The target is a helix-turn-helix transcriptional regulator, a kind of DNA-binding protein.

Its sequence is: MELDVNEFVKRLEICCKEQGLTRTTWAKKIGFPESTIRNWLRNGNMPSAEIVYNFAQYFGVPMEYLLTGEETKLDDIDFVMLLKFKKLSAEQKKMIIAATDSLLKIKD

The starting design is a 93-residue helical minibinder: SPLTPEEQQAGYEAIARYYRERKGVDVDVEEFLKRDVSSLSDQEQVLYADLLLDLKLYREAKGDPAGARATRRQLRGGFPDLEAAVQAAAAAQ

Predicted starting complex, target first:
Amino acid sequence: MELDVNEFVKRLEICCKEQGLTRTTWAKKIGFPESTIRNWLRNGNMPSAEIVYNFAQYFGVPMEYLLTGEETKLDDIDFVMLLKFKKLSAEQKKMIIAATDSLLKIKD
Amino acid sequence: SPLTPEEQQAGYEAIARYYRERKGVDVDVEEFLKRDVSSLSDQEQVLYADLLLDLKLYREAKGDPAGARATRRQLRGGFPDLEAAVQAAAAAQ
């Protein structure tokens, strides 16, 4: 299990660009001098789990995304479908399940 | 790259036109999406989620992936209990 600090910093930069921040601006806002980040890259050292957690909280992303690049595999369409399904009555859910079974060609 | 103000407004207007013409729903997309999700009815929450899906697709099509990710965060952040459940299910695999 070996994490890649270069990929970690690349993902931080992606998050920064989403918010319109430069490297110097986000480093200052999060409370880390740019020199500390440069030292991580130079030495190949990941920051502590606490530091990663704080970045994740600041950017609104999972720690797992920053560390590994893994994102949840549920796409946004499926997320909205789950949202809608949870609002249905039990009878309506049964109707949707039956329609889904038909589309998947599940036969008796 | 970030959308110009003109492109952002065009996206809101195109989505609003689609909902008026195809769904019979009259909505100011930009203003509606500023509302607190906790104040929305179930039907309004469905509209909120649908509008964010459309806005995300518009931003992707216009070459604004950062804007699309921000839109995704707004969608997931509006329904934090569901997002937490999805993440917990993914972690169990």

The site centres on a target helix with a hydrophobic face of Ile77, Phe79, Val80, Leu82 and Leu83. The target's acidic Asp76 lies at one end, with Glu71 and Glu18 beyond it, and its Lys84, Lys86 and Lys87 lie at the other. All structures and binding outcomes here are computed predictions, not laboratory measurements. Each candidate is made from, and compared with, the best design so far, called the incumbent.

## Candidate 1

Are the binder changes Asp50Asn and Leu75Phe harmful or helpful to the complex? Harmful, the prediction says.

In the incumbent, Asp50 on helix 3 forms a salt bridge with target Lys84, and Leu75 on helix 4 rests against target Asp76, Phe79 and Val80. The candidate cannot be placed reliably. Either the lost charge or the bulky ring could be responsible.

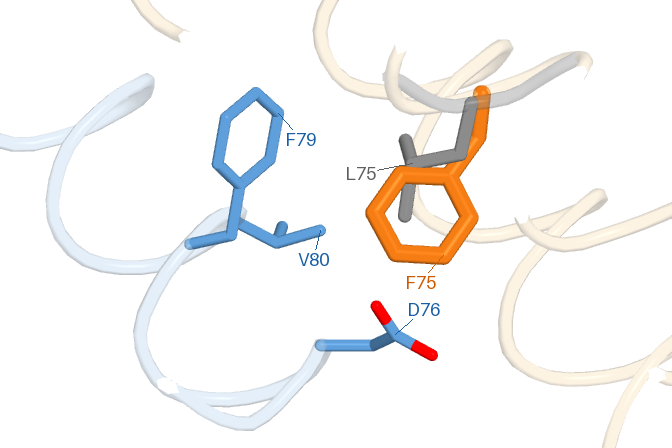
Leu75Phe is overlaid on the earlier pose, with the old side chain gray, the new one orange, and target Asp76, Phe79 and Val80 blue. Dashes in these pictures mark polar contacts in a single prediction; the text follows the consensus of the predictions, so the two can differ.

## Candidate 2

Do Ala49Thr, Arg69Lys and Phe79Tyr harm or help? Apparently they harm predicted binding.

Beforehand, binder Ala49 on helix 3 touches target Val80, binder Arg69 on helix 4 pairs with target Glu71, and the binder's loop residue Phe79 meets target Phe79 and Leu83. No dependable pose remains. Hydroxyl groups may suit this greasy surface poorly, but the three effects cannot be separated.

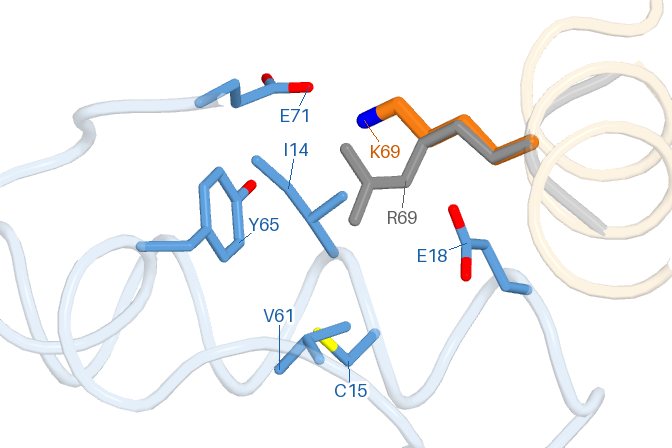
Arg69Lys is laid onto the earlier pose near target Glu18, Tyr65 and Glu71.

## Candidate 3

Does predicted binding rise after Leu82Trp and Glu83Lys? No, it falls.

On helix 5, binder Leu82 nestles among target Phe79, Leu82, Leu83 and Lys86, while binder Glu83 leans on target Phe79. The new arrangement is uncertain. Tryptophan may crowd a space that fits leucine, and the charge reversal may also matter.

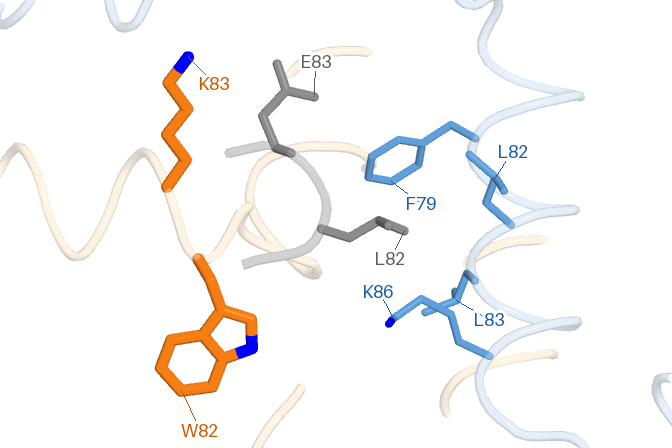
Leu82Trp and Glu83Lys are superimposed on the earlier pose beside target Phe79, Leu82, Leu83 and Lys86.

## Candidate 4

What happens to affinity when Ala66Leu, Leu75Phe and Glu83Ala enter the binder? Predicted affinity falls.

Binder Ala66 on helix 4 only grazes target Glu18, whereas binder Leu75 and Glu83 both contact target Phe79. Once more a design with phenylalanine at position 75 has no clear placement, which casts suspicion on the ring without isolating it.

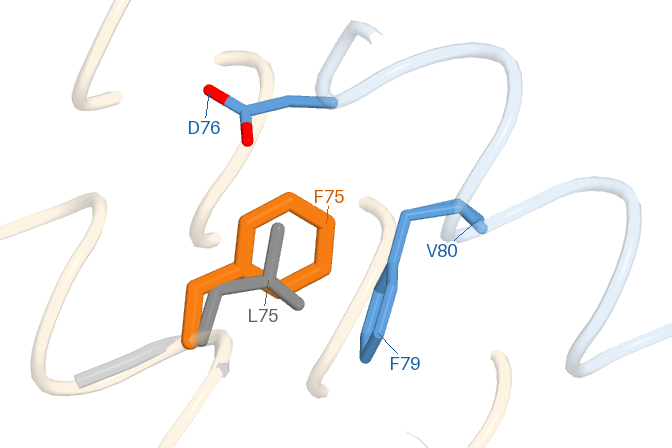
Leu75Phe is set on the earlier pose with target Asp76, Phe79 and Val80.

## Candidate 5

Is Gln74Arg harmful or helpful to the complex? Helpful, as modelled, and this candidate becomes the incumbent.

Binder Gln74 on helix 4 has no lasting target contact, and arginine merely brushes target Gly60. The gains appear next door: binder Arg72 adds a hydrogen bond to the backbone of target Thr72, and binder Arg73 settles against target Tyr65 and Glu71. The benefit therefore seems indirect, perhaps a better seating of the helix.

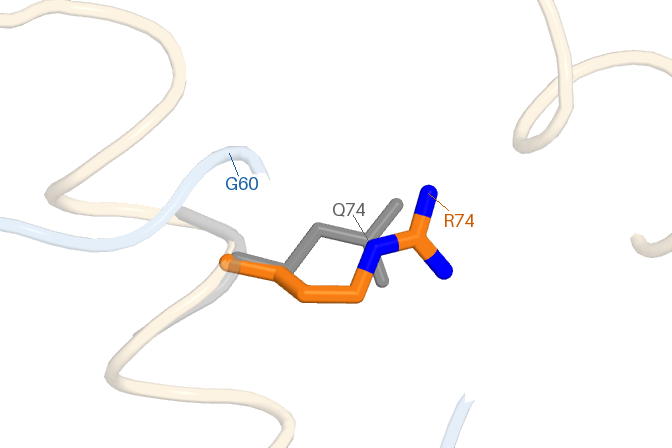
Gln74Arg appears near target Gly60, with the old binder laid onto the new pose.

## Candidate 6

Is Asp42Glu harmful or helpful? Neither, apparently: predicted binding is about the same, and the incumbent stays.

Both acids at this helix 3 position form a salt bridge with target Lys87, although glutamate gives up the accompanying packing. The charge may matter more here than the length of the side chain.

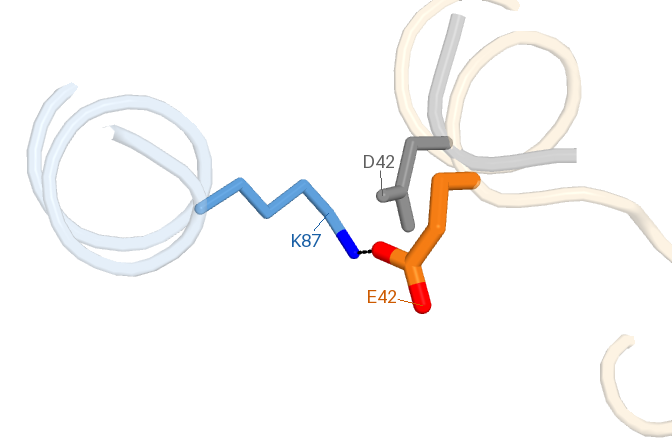
Asp42Glu is shown with target Lys87.

## Candidate 7

Does binding rise after Leu75Ala? No, it is predicted to fall.

Leucine covers target Asp76, Phe79 and Val80, while alanine scarcely reaches that Phe79. Binder Leu53 also loses touch with target Asp76, and binder Leu82 with target Lys86. This lone change suggests that leucine's bulk fills a hydrophobic space and steadies the surrounding interface.

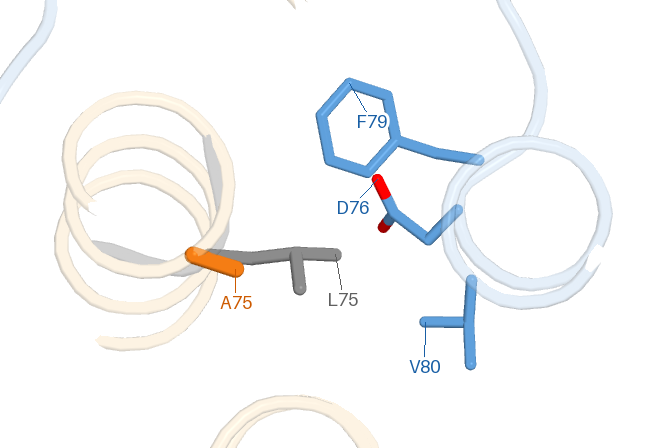
Leu75Ala is shown opposite target Asp76, Phe79 and Val80.

## Candidate 8

What happens to affinity with Gly78Asn? Computed affinity holds about steady, and the change is not kept.

At the end of binder helix 4, glycine and asparagine alike make only glancing contact with target Gly60. The added amide finds no new partner on the target, which probably explains the indifference.

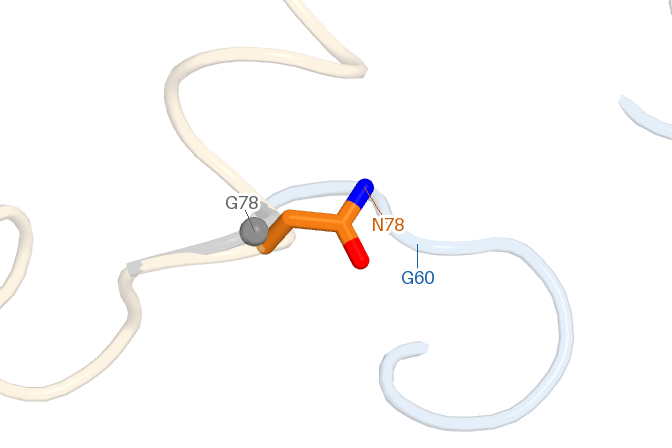
Gly78Asn is shown near target Gly60.

## Candidate 9

Is Ala49Ile harmful or helpful to the complex? It is predicted to be harmful.

The methyl group of binder Ala49 lies against target Val80, and with isoleucine the binder has no trustworthy pose. A larger hydrophobic side chain helps only where there is room, and the helices probably approach too closely here for a branched one.

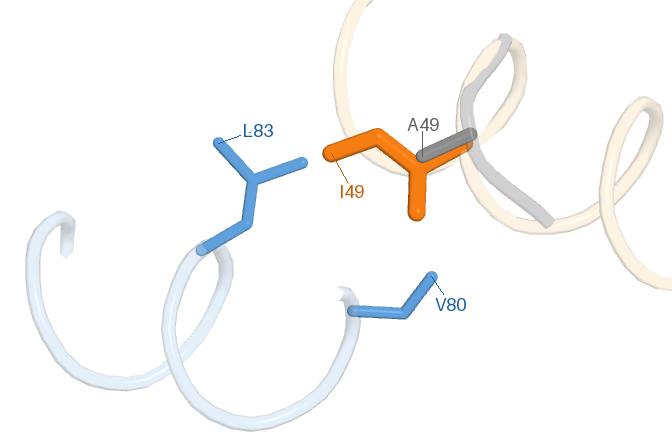
Ala49Ile is overlaid on the earlier pose beside target Val80 and Leu83.

## Candidate 10

Is Glu83Arg harmful or helpful? Very harmful, to judge by the prediction.

In the incumbent, Glu83 lies against target Pro62 and Phe79. With arginine, the binder's placement becomes unreliable. A long, positive side chain may crowd this spot or repel binder Arg76, which contacts the same target residues.

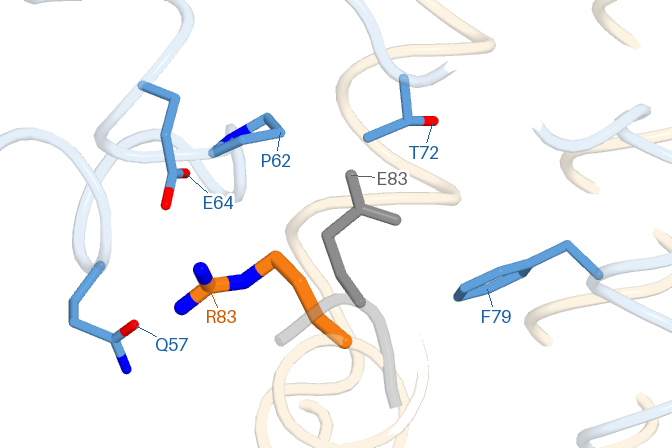
Glu83Arg is shown among target Gln57, Pro62, Glu64, Thr72 and Phe79.

## Candidate 11

Does predicted binding rise after Ala49Gly, Ala70Glu and Leu75Val? No, it falls sharply.

Two changes trim binder side chains that touch target Val80. The other puts an acid on helix 4 where binder Ala70 meets target Glu18. Lost packing and charge repulsion are both plausible, but no firm pose emerges and neither is tested alone.

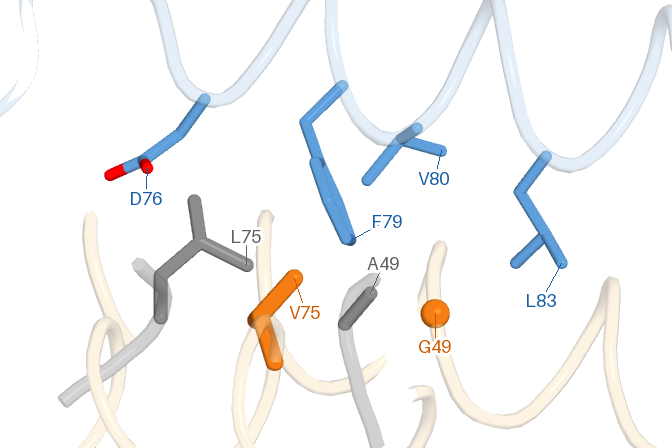
Leu75Val and Ala49Gly are shown with target Asp76, Phe79, Val80 and Leu83.

## Candidate 12

What happens to affinity when Gly77Tyr and Leu82Arg are introduced? Modelled affinity drops steeply.

Binder Gly77 on helix 4 skims target Gly60, Val61 and Pro62, where a tyrosine ring may not fit. Replacing binder Leu82 brings a positive charge to a hydrophobic patch beside target Lys86. Either could explain why no convincing complex forms.

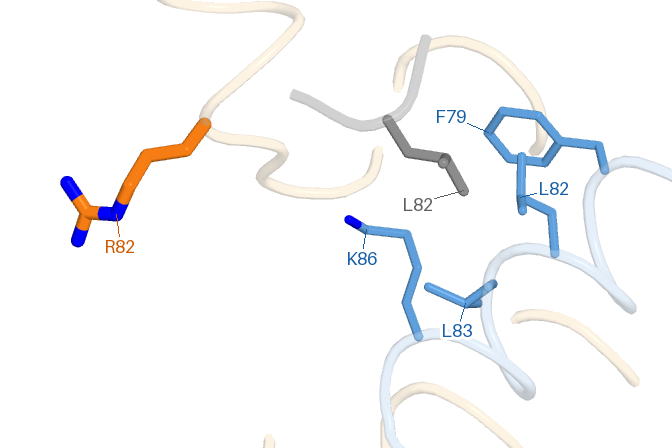
Leu82Arg is laid onto the earlier pose among target Phe79, Leu82, Leu83 and Lys86.

## Candidate 13

Are Asp50His, Ala70Pro and Arg73Glu harmful or helpful to the complex? Severely harmful, in the prediction.

The incumbent's Arg73 forms salt bridges with target Glu18 and Glu71, so glutamate there probably turns attraction into repulsion. Histidine removes the acid facing target Lys84, and proline may distort helix 4 beside target Glu18. The pose is unresolved, and any of the three could contribute.

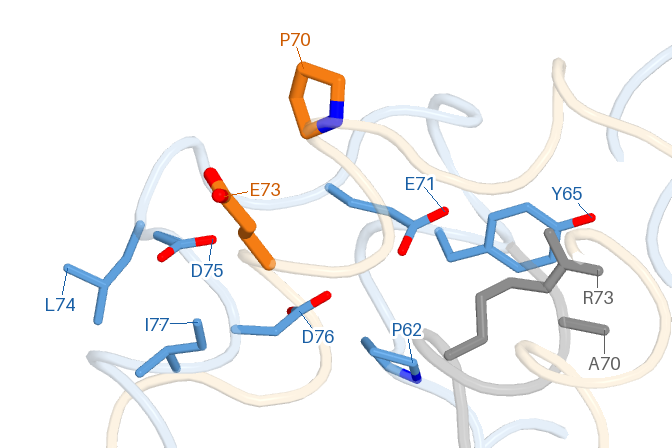
Arg73Glu and Ala70Pro are superimposed on the earlier pose, with target residues including Pro62, Tyr65 and Glu71.

## Candidate 14

Is Leu53Phe harmful or helpful? Apparently neither, as predicted binding hardly moves, and the incumbent keeps its leucine.

Both side chains reach from helix 3 to target Asp76 and Ile77, although with phenylalanine, binder Ala49 loses its contact with target Val80. This position seems to have room for a ring but little use for it.

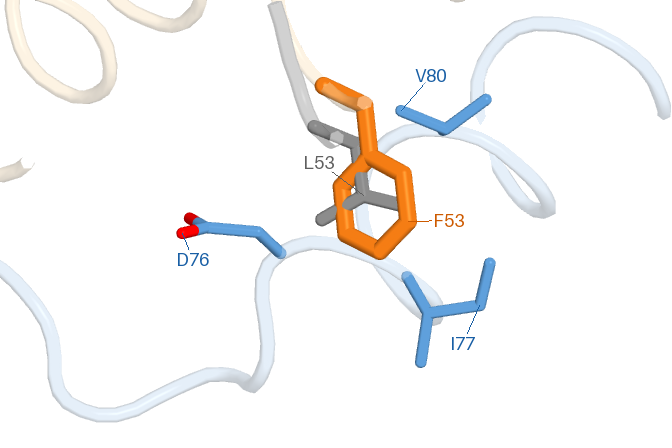
Leu53Phe is shown beside target Asp76, Ile77 and Val80.

## Candidate 15

Does binding rise after Val46Ile and Phe79Pro? No, a large fall is predicted.

Binder Val46 on helix 3 lies along target Lys84 and Lys87, and binder Phe79 covers target Phe79 and Leu83. The candidate has no settled position. Proline removes the aromatic ring and constrains the loop, making it a natural suspect, though isoleucine is not cleared.

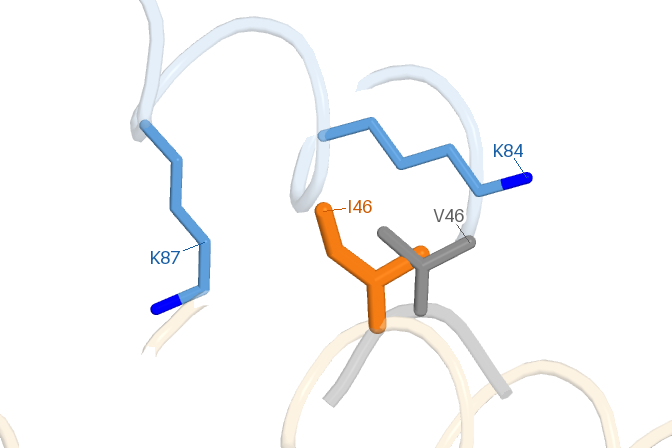
Val46Ile is shown with target Lys84 and Lys87.

## Candidate 16

What happens to affinity with Arg73Lys? It is expected to fall.

Arginine pairs with target Glu18 and Glu71 and lies against target Val61 and Tyr65, while lysine holds no consistent contact. The pose shifts, binder Ala70 leaves target Glu18, and binder Arg72 and Arg76 lose hydrogen bonds to target Thr72. Since the charge is unchanged, arginine's reach and its broad, flat guanidinium group probably make the difference.

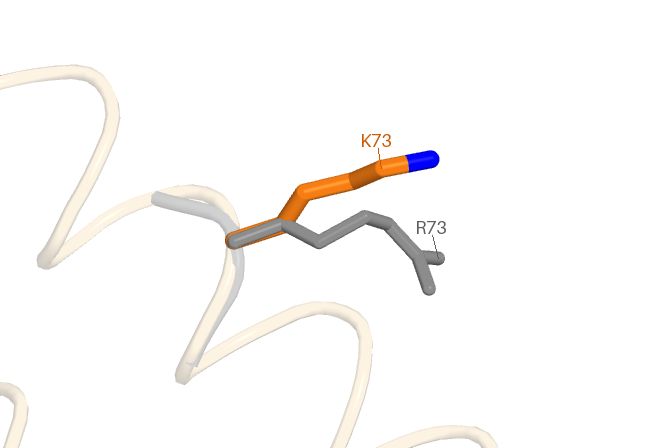
Arg73Lys is shown with the old binder laid onto the new pose and no target residue close enough to draw.

## Candidate 17

Are Arg76Gln and Glu83Asn harmful or helpful to the complex? Helpful, by prediction, and both join Gln74Arg in the incumbent.

On helix 4, glutamine gives up arginine's salt bridge to target Asp76 and its contacts with target Leu74 and Phe79. It stays against target Pro62 and hydrogen-bonds to the backbone of target Thr72. Binder Asn83 leaves target Pro62 but still touches target Phe79, and both it and binder Gln87 gain hydrogen bonds to target Thr72. Neutral amides may suit this target loop, though the credit belongs to the pair.

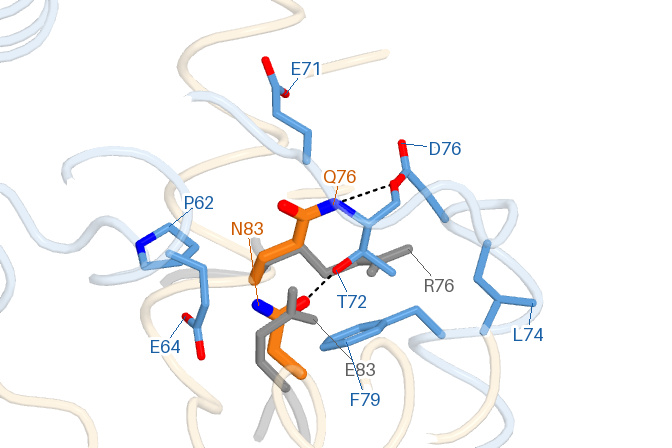
Arg76Gln and Glu83Asn are shown with target residues including Pro62, Thr72, Asp76 and Phe79.

## Candidate 18

Do Glu60Arg, Phe79Tyr and Ala89Glu harm or help? Apparently they harm predicted binding greatly.

Binder Glu60 on helix 3 and Ala89 on helix 5 have no regular target partners, whereas binder Phe79 sits against target Phe79 and Leu83. As in candidate 2, a design with tyrosine here cannot be docked with confidence. Burying its hydroxyl may be costly, but the charge changes could also contribute.

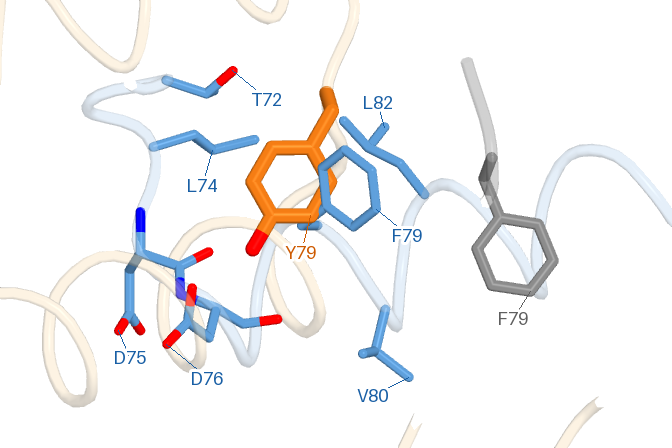
Phe79Tyr is overlaid on the earlier pose, with target residues including Leu74, Phe79, Val80 and Leu82.

## Candidate 19

Does predicted binding rise after Gln8Glu, Arg72Ser and Ala90Leu? Yes, it rises, and all three are kept.

On helix 4, binder Arg72 forms salt bridges with target Glu71 and Asp76 and bonds to the target loop's backbone. Serine instead hydrogen-bonds to target Thr72 and Asp76. Binder Leu90 on helix 5 reaches target Lys73, which alanine does not, while position 8 on helix 1 stays out of contact.

Nearby, binder Arg69 gains packing against target Glu71, binder Arg73 moves its packing from target Glu71 to Pro62, and binder Gln76 leaves that proline and switches its backbone partner from target Thr72 to Leu74. A smaller side chain may let the loop fit more snugly, but no change is isolated.

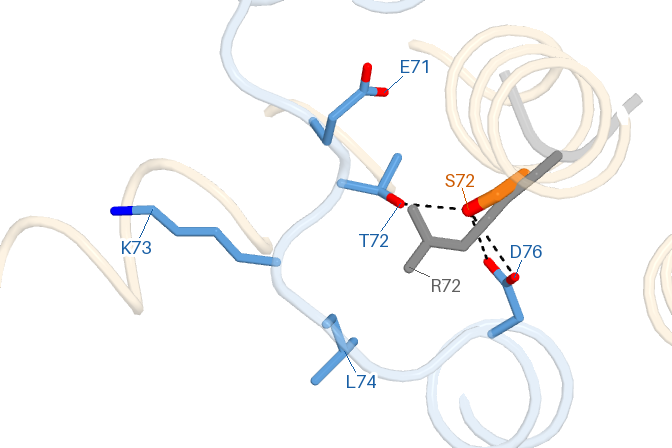
Arg72Ser is shown with target Glu71, Thr72, Lys73, Leu74 and Asp76.

## What this target wants

Candidate 19 is the best design overall, with a confidently modelled interface and far better predicted binding than the start. It carries Gln8Glu, Arg72Ser, Gln74Arg, Arg76Gln, Glu83Asn and Ala90Leu.

Its sequence is: SPLTPEEEQAGYEAIARYYRERKGVDVDVEEFLKRDVSSLSDQEQVLYADLLLDLKLYREAKGDPAGARATSRRLQGGFPDLNAAVQAALAAQ

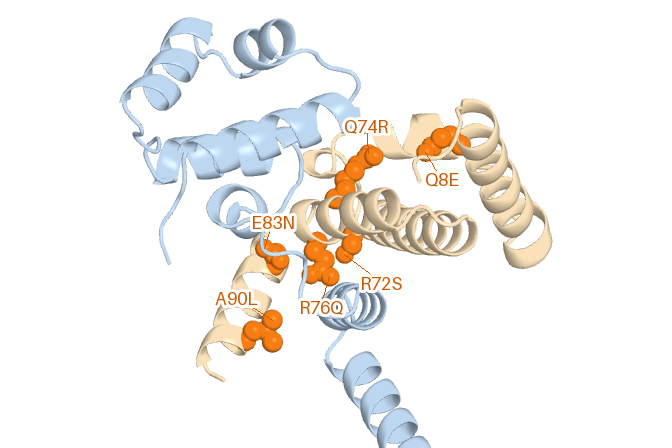
The final complex shows the target in pale blue and the binder in pale orange, with side chains that differ from the start as orange spheres.

The predictions favor a closely fitted hydrophobic surface over target Phe79, Val80 and Leu83. In the binder, that means a small alanine at 49 and a full-sized leucine at 75, with leucine or phenylalanine at 53. Binder Phe79 and Leu82 also look worth keeping, although they are only ever changed alongside other residues.

Around this core, they favor complementary charges. Binder Asp42 (or glutamate) and Asp50 face target Lys87 and Lys84, while binder Lys56, Arg69 and Arg73 face the target's acids, and lysine is no substitute at 73. Binder Arg74 appears to help indirectly. Along the target loop around Thr72, the favored combination is the binder's neutral, polar Ser72, Gln76 and Asn83 with Leu90, so more salt bridges are not always better.

The predictions argue against enlarging binder position 49, shrinking 75 or putting arginine at 83. Less certainly, they discourage a ring at 75, tyrosine or proline at 79, bulk or charge at 82, proline within helix 4, and acids facing target Glu18 and Glu71.